Student: The target is the HPr family phosphocarrier protein from Ligaoa zhengdingensis: MKQKSIVLEAPCDIYNSRARDLHYAIQESGGEVFIEKLSSHKSCRGTHLLPILSLGIEKGDQIRLSTSDGHTDLPDLVRVLYQ

The starting nanobody, numbered sequentially along its chain, is: QVQLQESGGGLVQAGGSLRLSCAASGSIDNIFLMGWYRQAPGKEREFVAGIFSDGSTAYADSVKGRFTISRDNAKNTVYLQMNSLKPEDTAVYYCAVLKLSEVDDDDTLTIGPKYWGQGTQVTVSS

This is the structural model for those sequences.
Amino acid sequence: MKQKSIVLEAPCDIYNSRARDLHYAIQESGGEVFIEKLSSHKSCRGTHLLPILSLGIEKGDQIRLSTSDGHTDLPDLVRVLYQ
Amino acid sequence: QVQLQESGGGLVQAGGSLRLSCAASGSIDNIFLMGWYRQAPGKEREFVAGIFSDGSTAYADSVKGRFTISRDNAKNTVYLQMNSLKPEDTAVYYCAVLKLSEVDDDDTLTIGPKYWGQGTQVTVSS
């Protein structure tokens, strides 16, 4: 199965309700999704909220979401960040 | 490659309304989001409202319930109806298009490049 990822400039800080919204969206997708802050090369699984908060993603940071299952709609997941 | 033309800005008293328009032309395929950002003096540009390719919308918390975004697909134009305006809404409003592009042999999508309009000033006086 081919690895899929999406790269974007974070539209918001991801350490308040946005981190929770992203976490829940990933859980609801049922996929294995990883989140990476590109400047620091730190990453985590999106299935746990505390690791997402620990990434320290701020508005404007380049981030990557990736999945190994090939069926997760990554563009749909990142929509929750636009609020 | 994408040209954006904004209109509709101006001076309005608090509690008033304005309607912004943005017409897109050029290479307008593969749009992830079309919408509006704003930048007040001394602040960074921030997201206001957008329409995704499937027609769903998103709003910044500060404008929910007051602003409504809509799209005319035939004209490739988005509109921002701004009601109950506050002095805090004073900013240059920029139309934006974020495209969805493919890199690295289908393995990676990128949201970008981002295209900007020239900006339209919205000033809300008390």

Tutor: All structures and binding effects here are computed estimates, and none has been checked by experiment.

Student: In CDR3, the nanobody's Ile111 packs against target Ile6 and Leu8 and makes a backbone hydrogen bond with Val7. What does Ile111Arg do?

Tutor: It comes out far behind in the prediction, with no reliable binding pose. A long, charged side chain probably fits poorly against these nonpolar residues. The starting design remains our template.

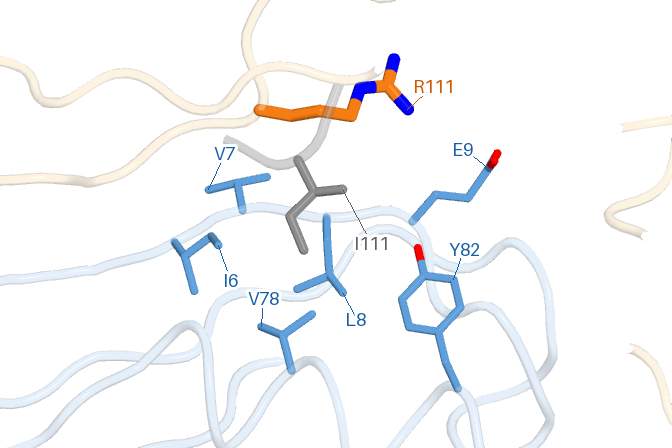
Ile111Arg near target Ile6, Val7 and Leu8, with the old side chain gray, the new one orange and target residues blue. These views use one predicted model apiece and draw its polar contacts as dashes; the description keeps to bonds found in a majority of the models.

Student: Asp54 in CDR2 forms a salt bridge with target Arg79. How about Asp54Gln?

Tutor: That is predicted to be harmless, though no improvement, so it is not kept. Glutamine rests against Arg79, and binder Asp107 gains contact with target Lys4. The salt bridge seems dispensable.

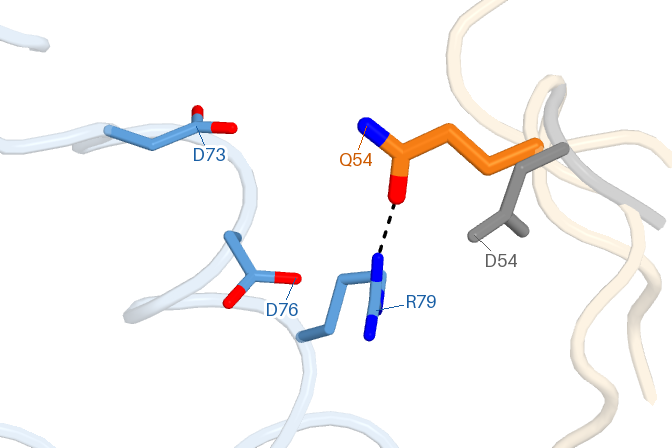
Asp54Gln with target Asp76 and Arg79.

Student: CDR3's Asp107 and Leu109 both hydrogen-bond to the target's strand through their backbones, and Leu109 also packs against target Ile6 and Pro75. What about Asp107Tyr with Leu109His?

Tutor: Computed binding goes down. The backbone bonds survive and Tyr107 reaches target Lys2, but His109 loses the leucine's packing. Binder Asp54 also sits near the like-charged target Asp76. Lost nonpolar contact is a plausible cause, though the mutations are not separated.

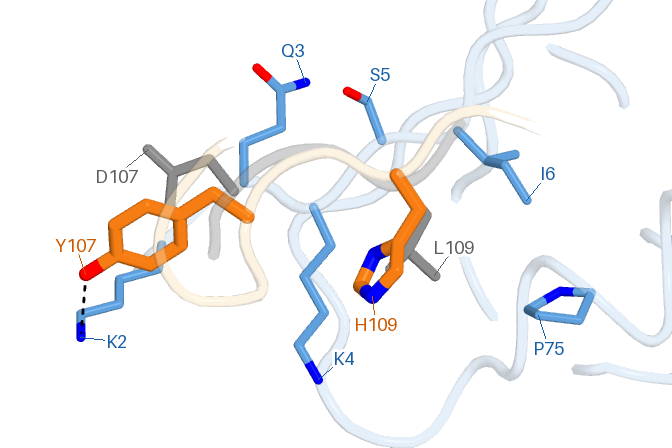
Asp107Tyr and Leu109His with target Lys2, Ser5, Ile6 and Pro75.

Student: Phe32 in CDR1 lies against target Pro75, Val78, Arg79 and Tyr82, while CDR3's Asp106 grazes target Lys2. What happens with Phe32Asp and Asp106Ser?

Tutor: The calculation strongly disfavors the pair and cannot place the nanobody with confidence. I suspect the charge introduced onto a largely nonpolar patch, although Ser106 could contribute.

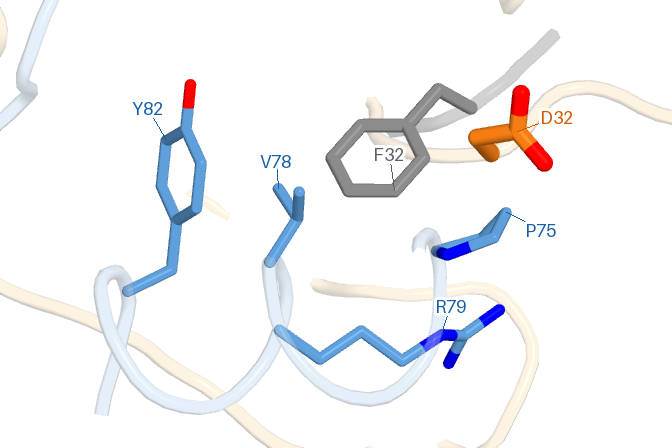
Phe32Asp with target Pro75, Val78, Arg79 and Tyr82.

Student: CDR2's Phe52 rests on target Arg79 and Tyr82. Suppose Phe52Val joins Leu109Val, at the leucine beside target Ile6 and Pro75?

Tutor: That is expected to hurt badly, and no dependable complex emerges. Valine is nonpolar too, but may be too short at either site.

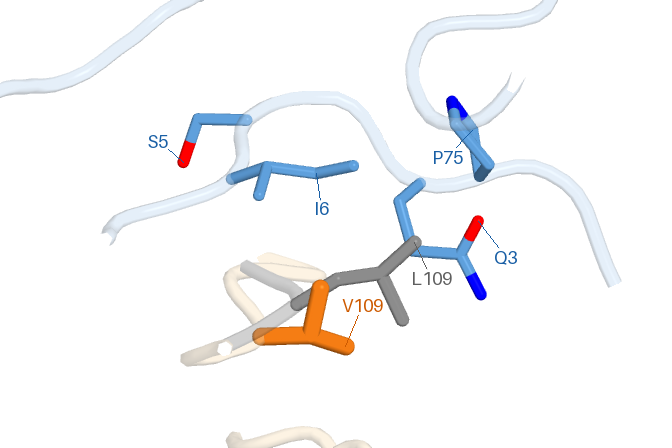
Leu109Val with target Ile6 and Pro75.

Student: What if that ring on target Arg79 and Tyr82 changes through Phe52Arg, along with Tyr59Arg, a CDR2 residue that just brushes target Gln83?

Tutor: Computed binding falls sharply. Arg52 touches Arg79 and hydrogen-bonds to Tyr82's backbone, while Arg59 finds no lasting contact. Among other shifts, binder Leu33 leaves Tyr82. The new hydrogen bond may be a poor trade for aromatic packing, especially with a positive charge beside Arg79.

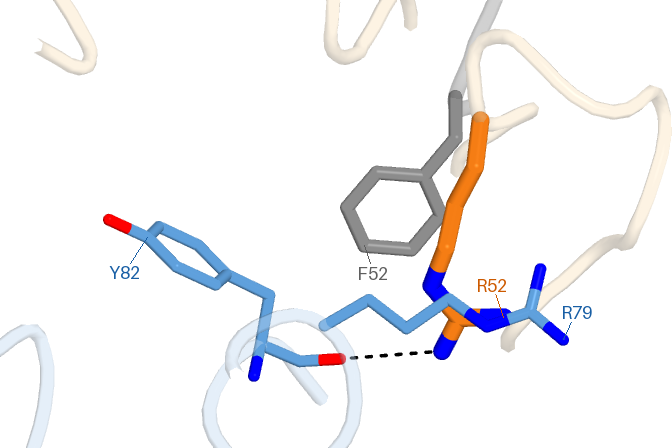
Phe52Arg with target Arg79 and Tyr82.

Student: CDR2's Ser56 hydrogen-bonds to target Arg79, and Ile111 sits against target Ile6 and Leu8. How does Ser56Gly with Ile111Tyr fare?

Tutor: It lands far behind in the prediction, its pose uncertain. Tyrosine may be too bulky for the isoleucine's place, but glycine also removes a hydroxyl and may loosen its loop.

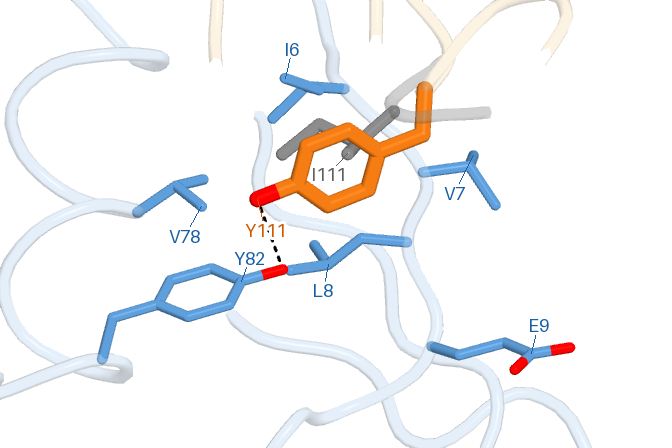
Ile111Tyr with target Ile6, Val7 and Leu8.

Student: And Phe52Thr alone, at the contact with target Arg79 and Tyr82?

Tutor: It is predicted to be very harmful, leaving no trustworthy pose. This isolates position 52: small, polar threonine presumably cannot cover the surface that the ring does.

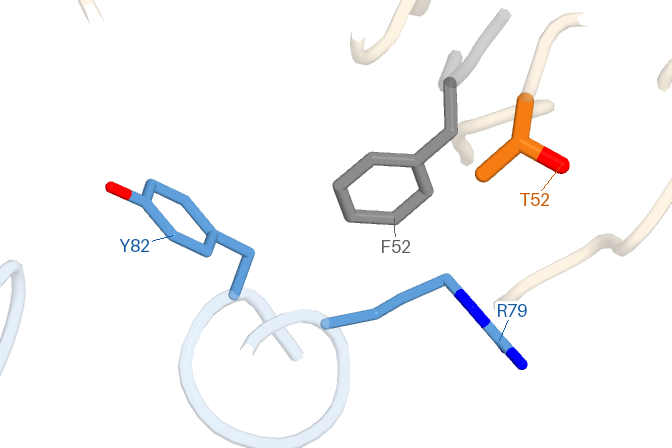
Phe52Thr with target Arg79 and Tyr82.

Student: Phe32 spans the target's surface from Pro75 to Tyr82. What does Phe32Leu do?

Tutor: The calculation strongly disfavors it, and the docking becomes unreliable. Leucine is hydrophobic too, so the phenyl ring's size and flat shape probably matter.

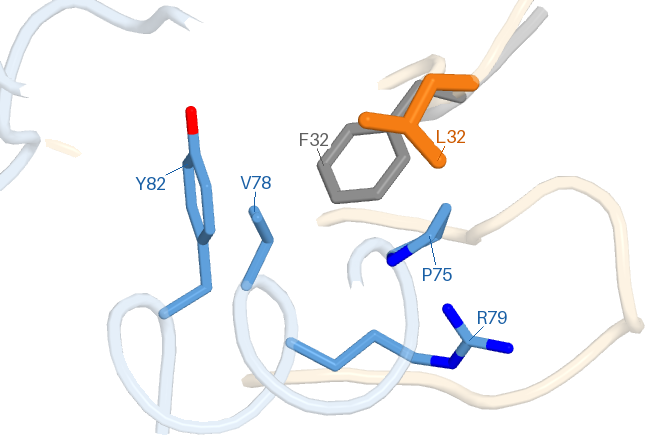
Phe32Leu with target Pro75, Val78, Arg79 and Tyr82.

Student: CDR1's Leu33 packs against target Tyr82, and Ser56 bonds to target Arg79. What about Leu33Trp with Ser56Asn?

Tutor: The variant comes out behind in the prediction. Trp33 has no consistent target contact, Asn56 only skims Arg79, and binder Phe32 loses target Val78. The large tryptophan may disturb its neighbors instead of adding packing.

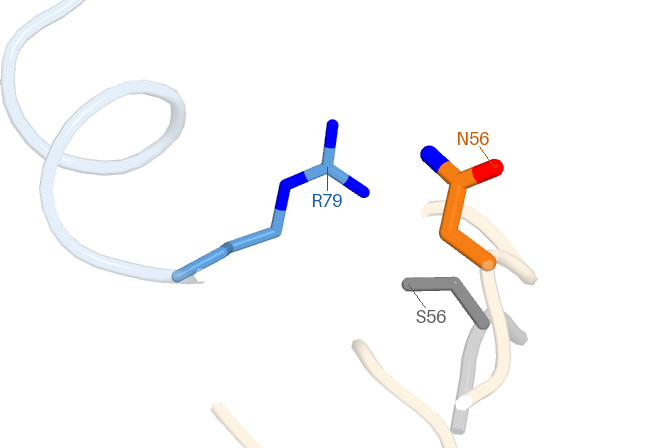
Ser56Asn with target Arg79.

Student: Now Ser56Asn, again at the bond to target Arg79, comes with Tyr59Phe, at the light contact with target Gln83. What changes?

Tutor: Computed binding stays about level, and the template stands. Both new residues touch those partners only lightly. The serine's hydrogen bond looks optional, which points to Trp33 as the likelier problem in the previous variant.

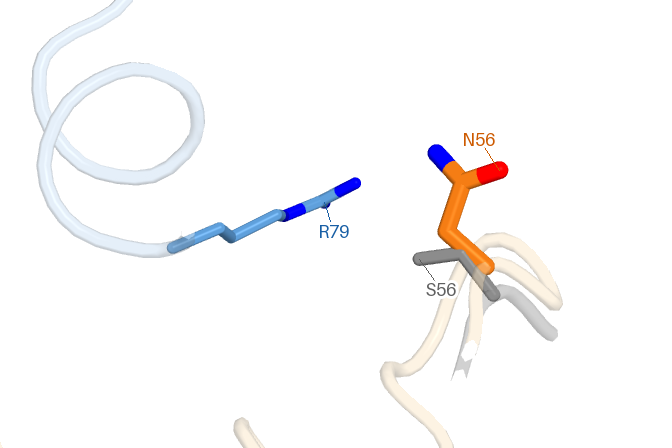
Ser56Asn beside target Arg79.

Student: Take Phe32Val, at the ring against target Val78 and Tyr82, with Asp107Pro, where the backbone bonds to target Ser5. What is the outcome?

Tutor: The pair is expected to hurt greatly, and no convincing pose appears. Valine offers much less surface, while proline lacks a backbone NH and could disrupt the strand pairing. Either might be enough.

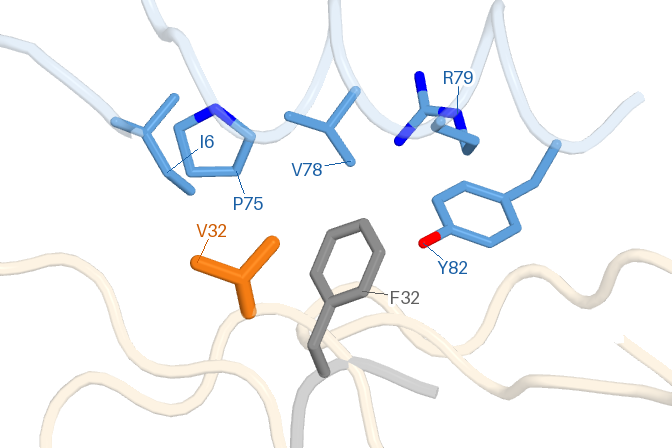
Phe32Val with target Pro75, Val78, Arg79 and Tyr82.

Student: Lys114 in CDR3 makes only glancing contact with target Glu9. How does Lys114Pro do?

Tutor: It comes out ahead in the prediction and becomes the template. Pro114 has no persistent target contact, so contacts don't explain the gain. Proline might stiffen CDR3 in a suitable shape.

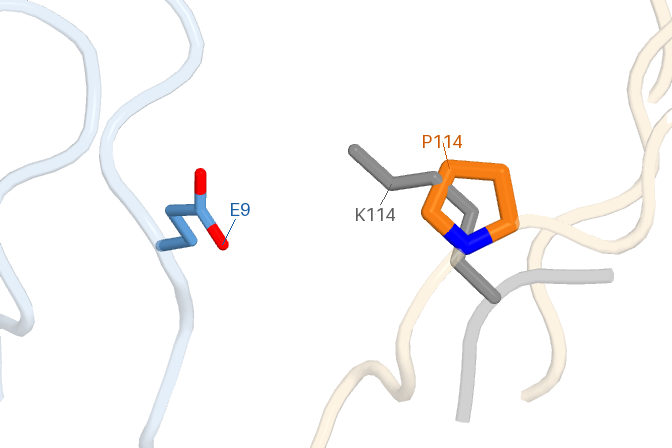
Lys114Pro with target Glu9.

Student: On this template, what about Phe52Leu, against target Arg79 and Tyr82?

Tutor: Computed binding goes down steeply. Leucine keeps contact with Arg79 but loses Tyr82, and binder Asp54 lies close to target Asp76. Reaching the tyrosine seems to take the larger ring.

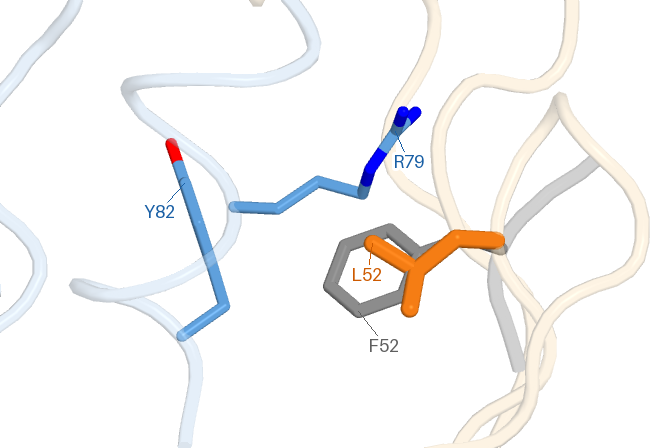
Phe52Leu with target Arg79 and Tyr82.

Student: In CDR3, Glu102 lightly touches target Gln3, and Thr110 does the same with target Val7. What do Glu102Leu and Thr110Ile do?

Tutor: Together they are predicted to be helpful, and both enter the template. Leu102 packs against Gln3, binder Asp106 gains a backbone hydrogen bond to Gln3, and Ile110 still only grazes Val7. Leucine may add buried surface while isoleucine suits a strand conformation, but neither can be credited alone.

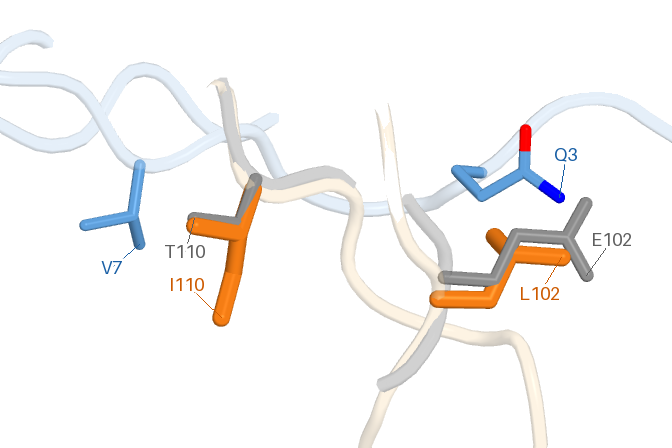
Glu102Leu and Thr110Ile with target Gln3 and Val7.

Student: Phe32 now contacts target Val78, Arg79 and Tyr82, and Ile111 still meets target Ile6 and Leu8. How about Phe32Tyr with Ile111Thr?

Tutor: The calculation disfavors them by a wide margin. Tyr32 hydrogen-bonds to the backbone of target Pro75 but no longer packs on Val78 or Arg79. Thr111 loses Ile6, and binder Leu98 comes away from Tyr82. Despite some new contacts, the added hydroxyls seem to cost important packing.

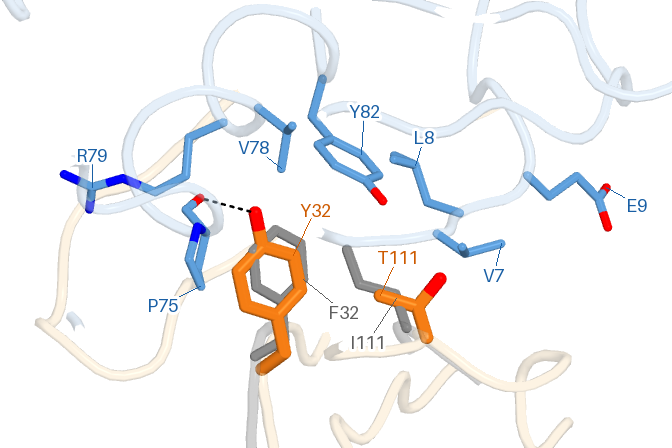
Phe32Tyr and Ile111Thr with target Leu8, Pro75, Val78, Arg79 and Tyr82.

Student: Asp107 pairs its backbone with target Lys4 and Ser5, and neighboring Thr108 hydrogen-bonds to Ser5. What about Asp107Leu with Thr108Ile?

Tutor: The prediction is roughly a tie, so the template is unchanged. Leu107 keeps the backbone bonds and touches target Lys2, which also forms a salt bridge with binder Asp105. Ile108 loses the bond to Ser5. Those changes may offset each other, or these side chains may matter little.

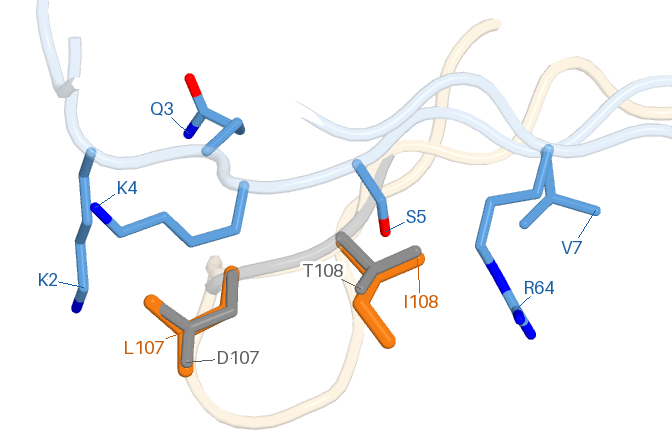
Asp107Leu and Thr108Ile with target Lys2, Lys4 and Ser5.

Student: Leu109 now nestles against target Gln3, Ile6 and Pro75. What if Leu109Tyr accompanies Phe32Leu, at the contact with target Val78, Arg79 and Tyr82?

Tutor: The variant falls far behind in the prediction, without a credible pose. Phe32Leu did that alone on an earlier template, so we learn little about Tyr109.

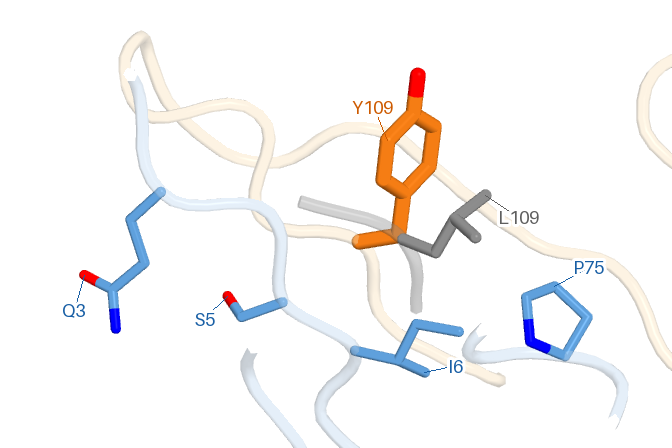
Leu109Tyr with target Gln3, Ile6 and Pro75.

Student: And Phe52Ile, facing target Arg79 and Tyr82, with Leu109Ile, facing target Gln3, Ile6 and Pro75?

Tutor: That is predicted to be very harmful, and the binding arrangement is left unresolved. Losing the ring at 52 could explain it, as with threonine and leucine, though isoleucine's different branching at 109 may contribute.

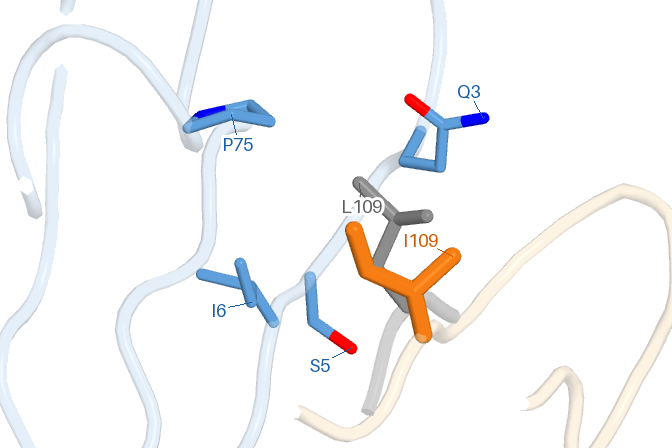
Leu109Ile with target Gln3, Ile6 and Pro75.

Student: Which design is best overall?

Tutor: The template carrying Glu102Leu, Thr110Ile and Lys114Pro comes out far ahead of the start in the prediction, with a confidently modeled interface. Its sequence is: QVQLQESGGGLVQAGGSLRLSCAASGSIDNIFLMGWYRQAPGKEREFVAGIFSDGSTAYADSVKGRFTISRDNAKNTVYLQMNSLKPEDTAVYYCAVLKLSLVDDDDTLIIGPPYWGQGTQVTVSS

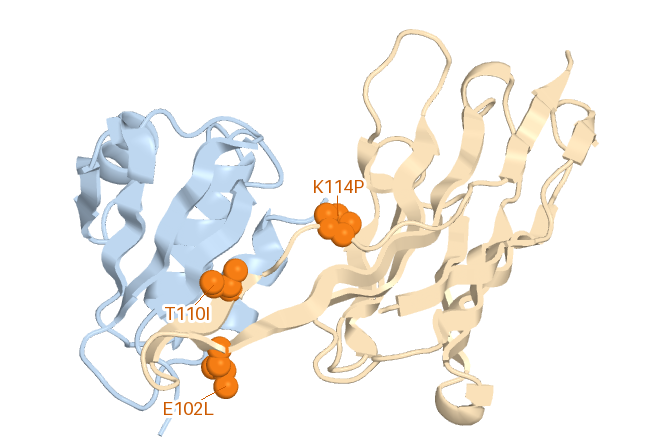
The final complex, with the target pale blue, the nanobody pale orange and side chains that differ from the start as orange spheres.

Student: So what does this target want from a binder?

Tutor: The predictions favor close nonpolar packing on the target's Val78, Arg79 and Tyr82. Binder positions 32 and 52 do best with phenylalanine, and even leucine is strongly disfavored at each. Binder Leu33, Phe47 and Leu98 complete the surroundings of Tyr82.

They also favor CDR3 pairing its backbone with the target's strand from Lys4 to Val7, with the aliphatic Leu109 and Ile111 covering target Ile6, Leu8 and Pro75. Every variant altering either fares worse in the calculation, though only Ile111Arg stands alone.

The predicted gains come from lightly engaged CDR3 positions: proline at 114, and leucine at 102 together with isoleucine at 110. The polar side chains at 54, 56, 107 and 108 look more negotiable. The predictions argue against shrinking the phenylalanines, putting charge on the nonpolar contacts, or giving up packing for an extra hydrogen bond.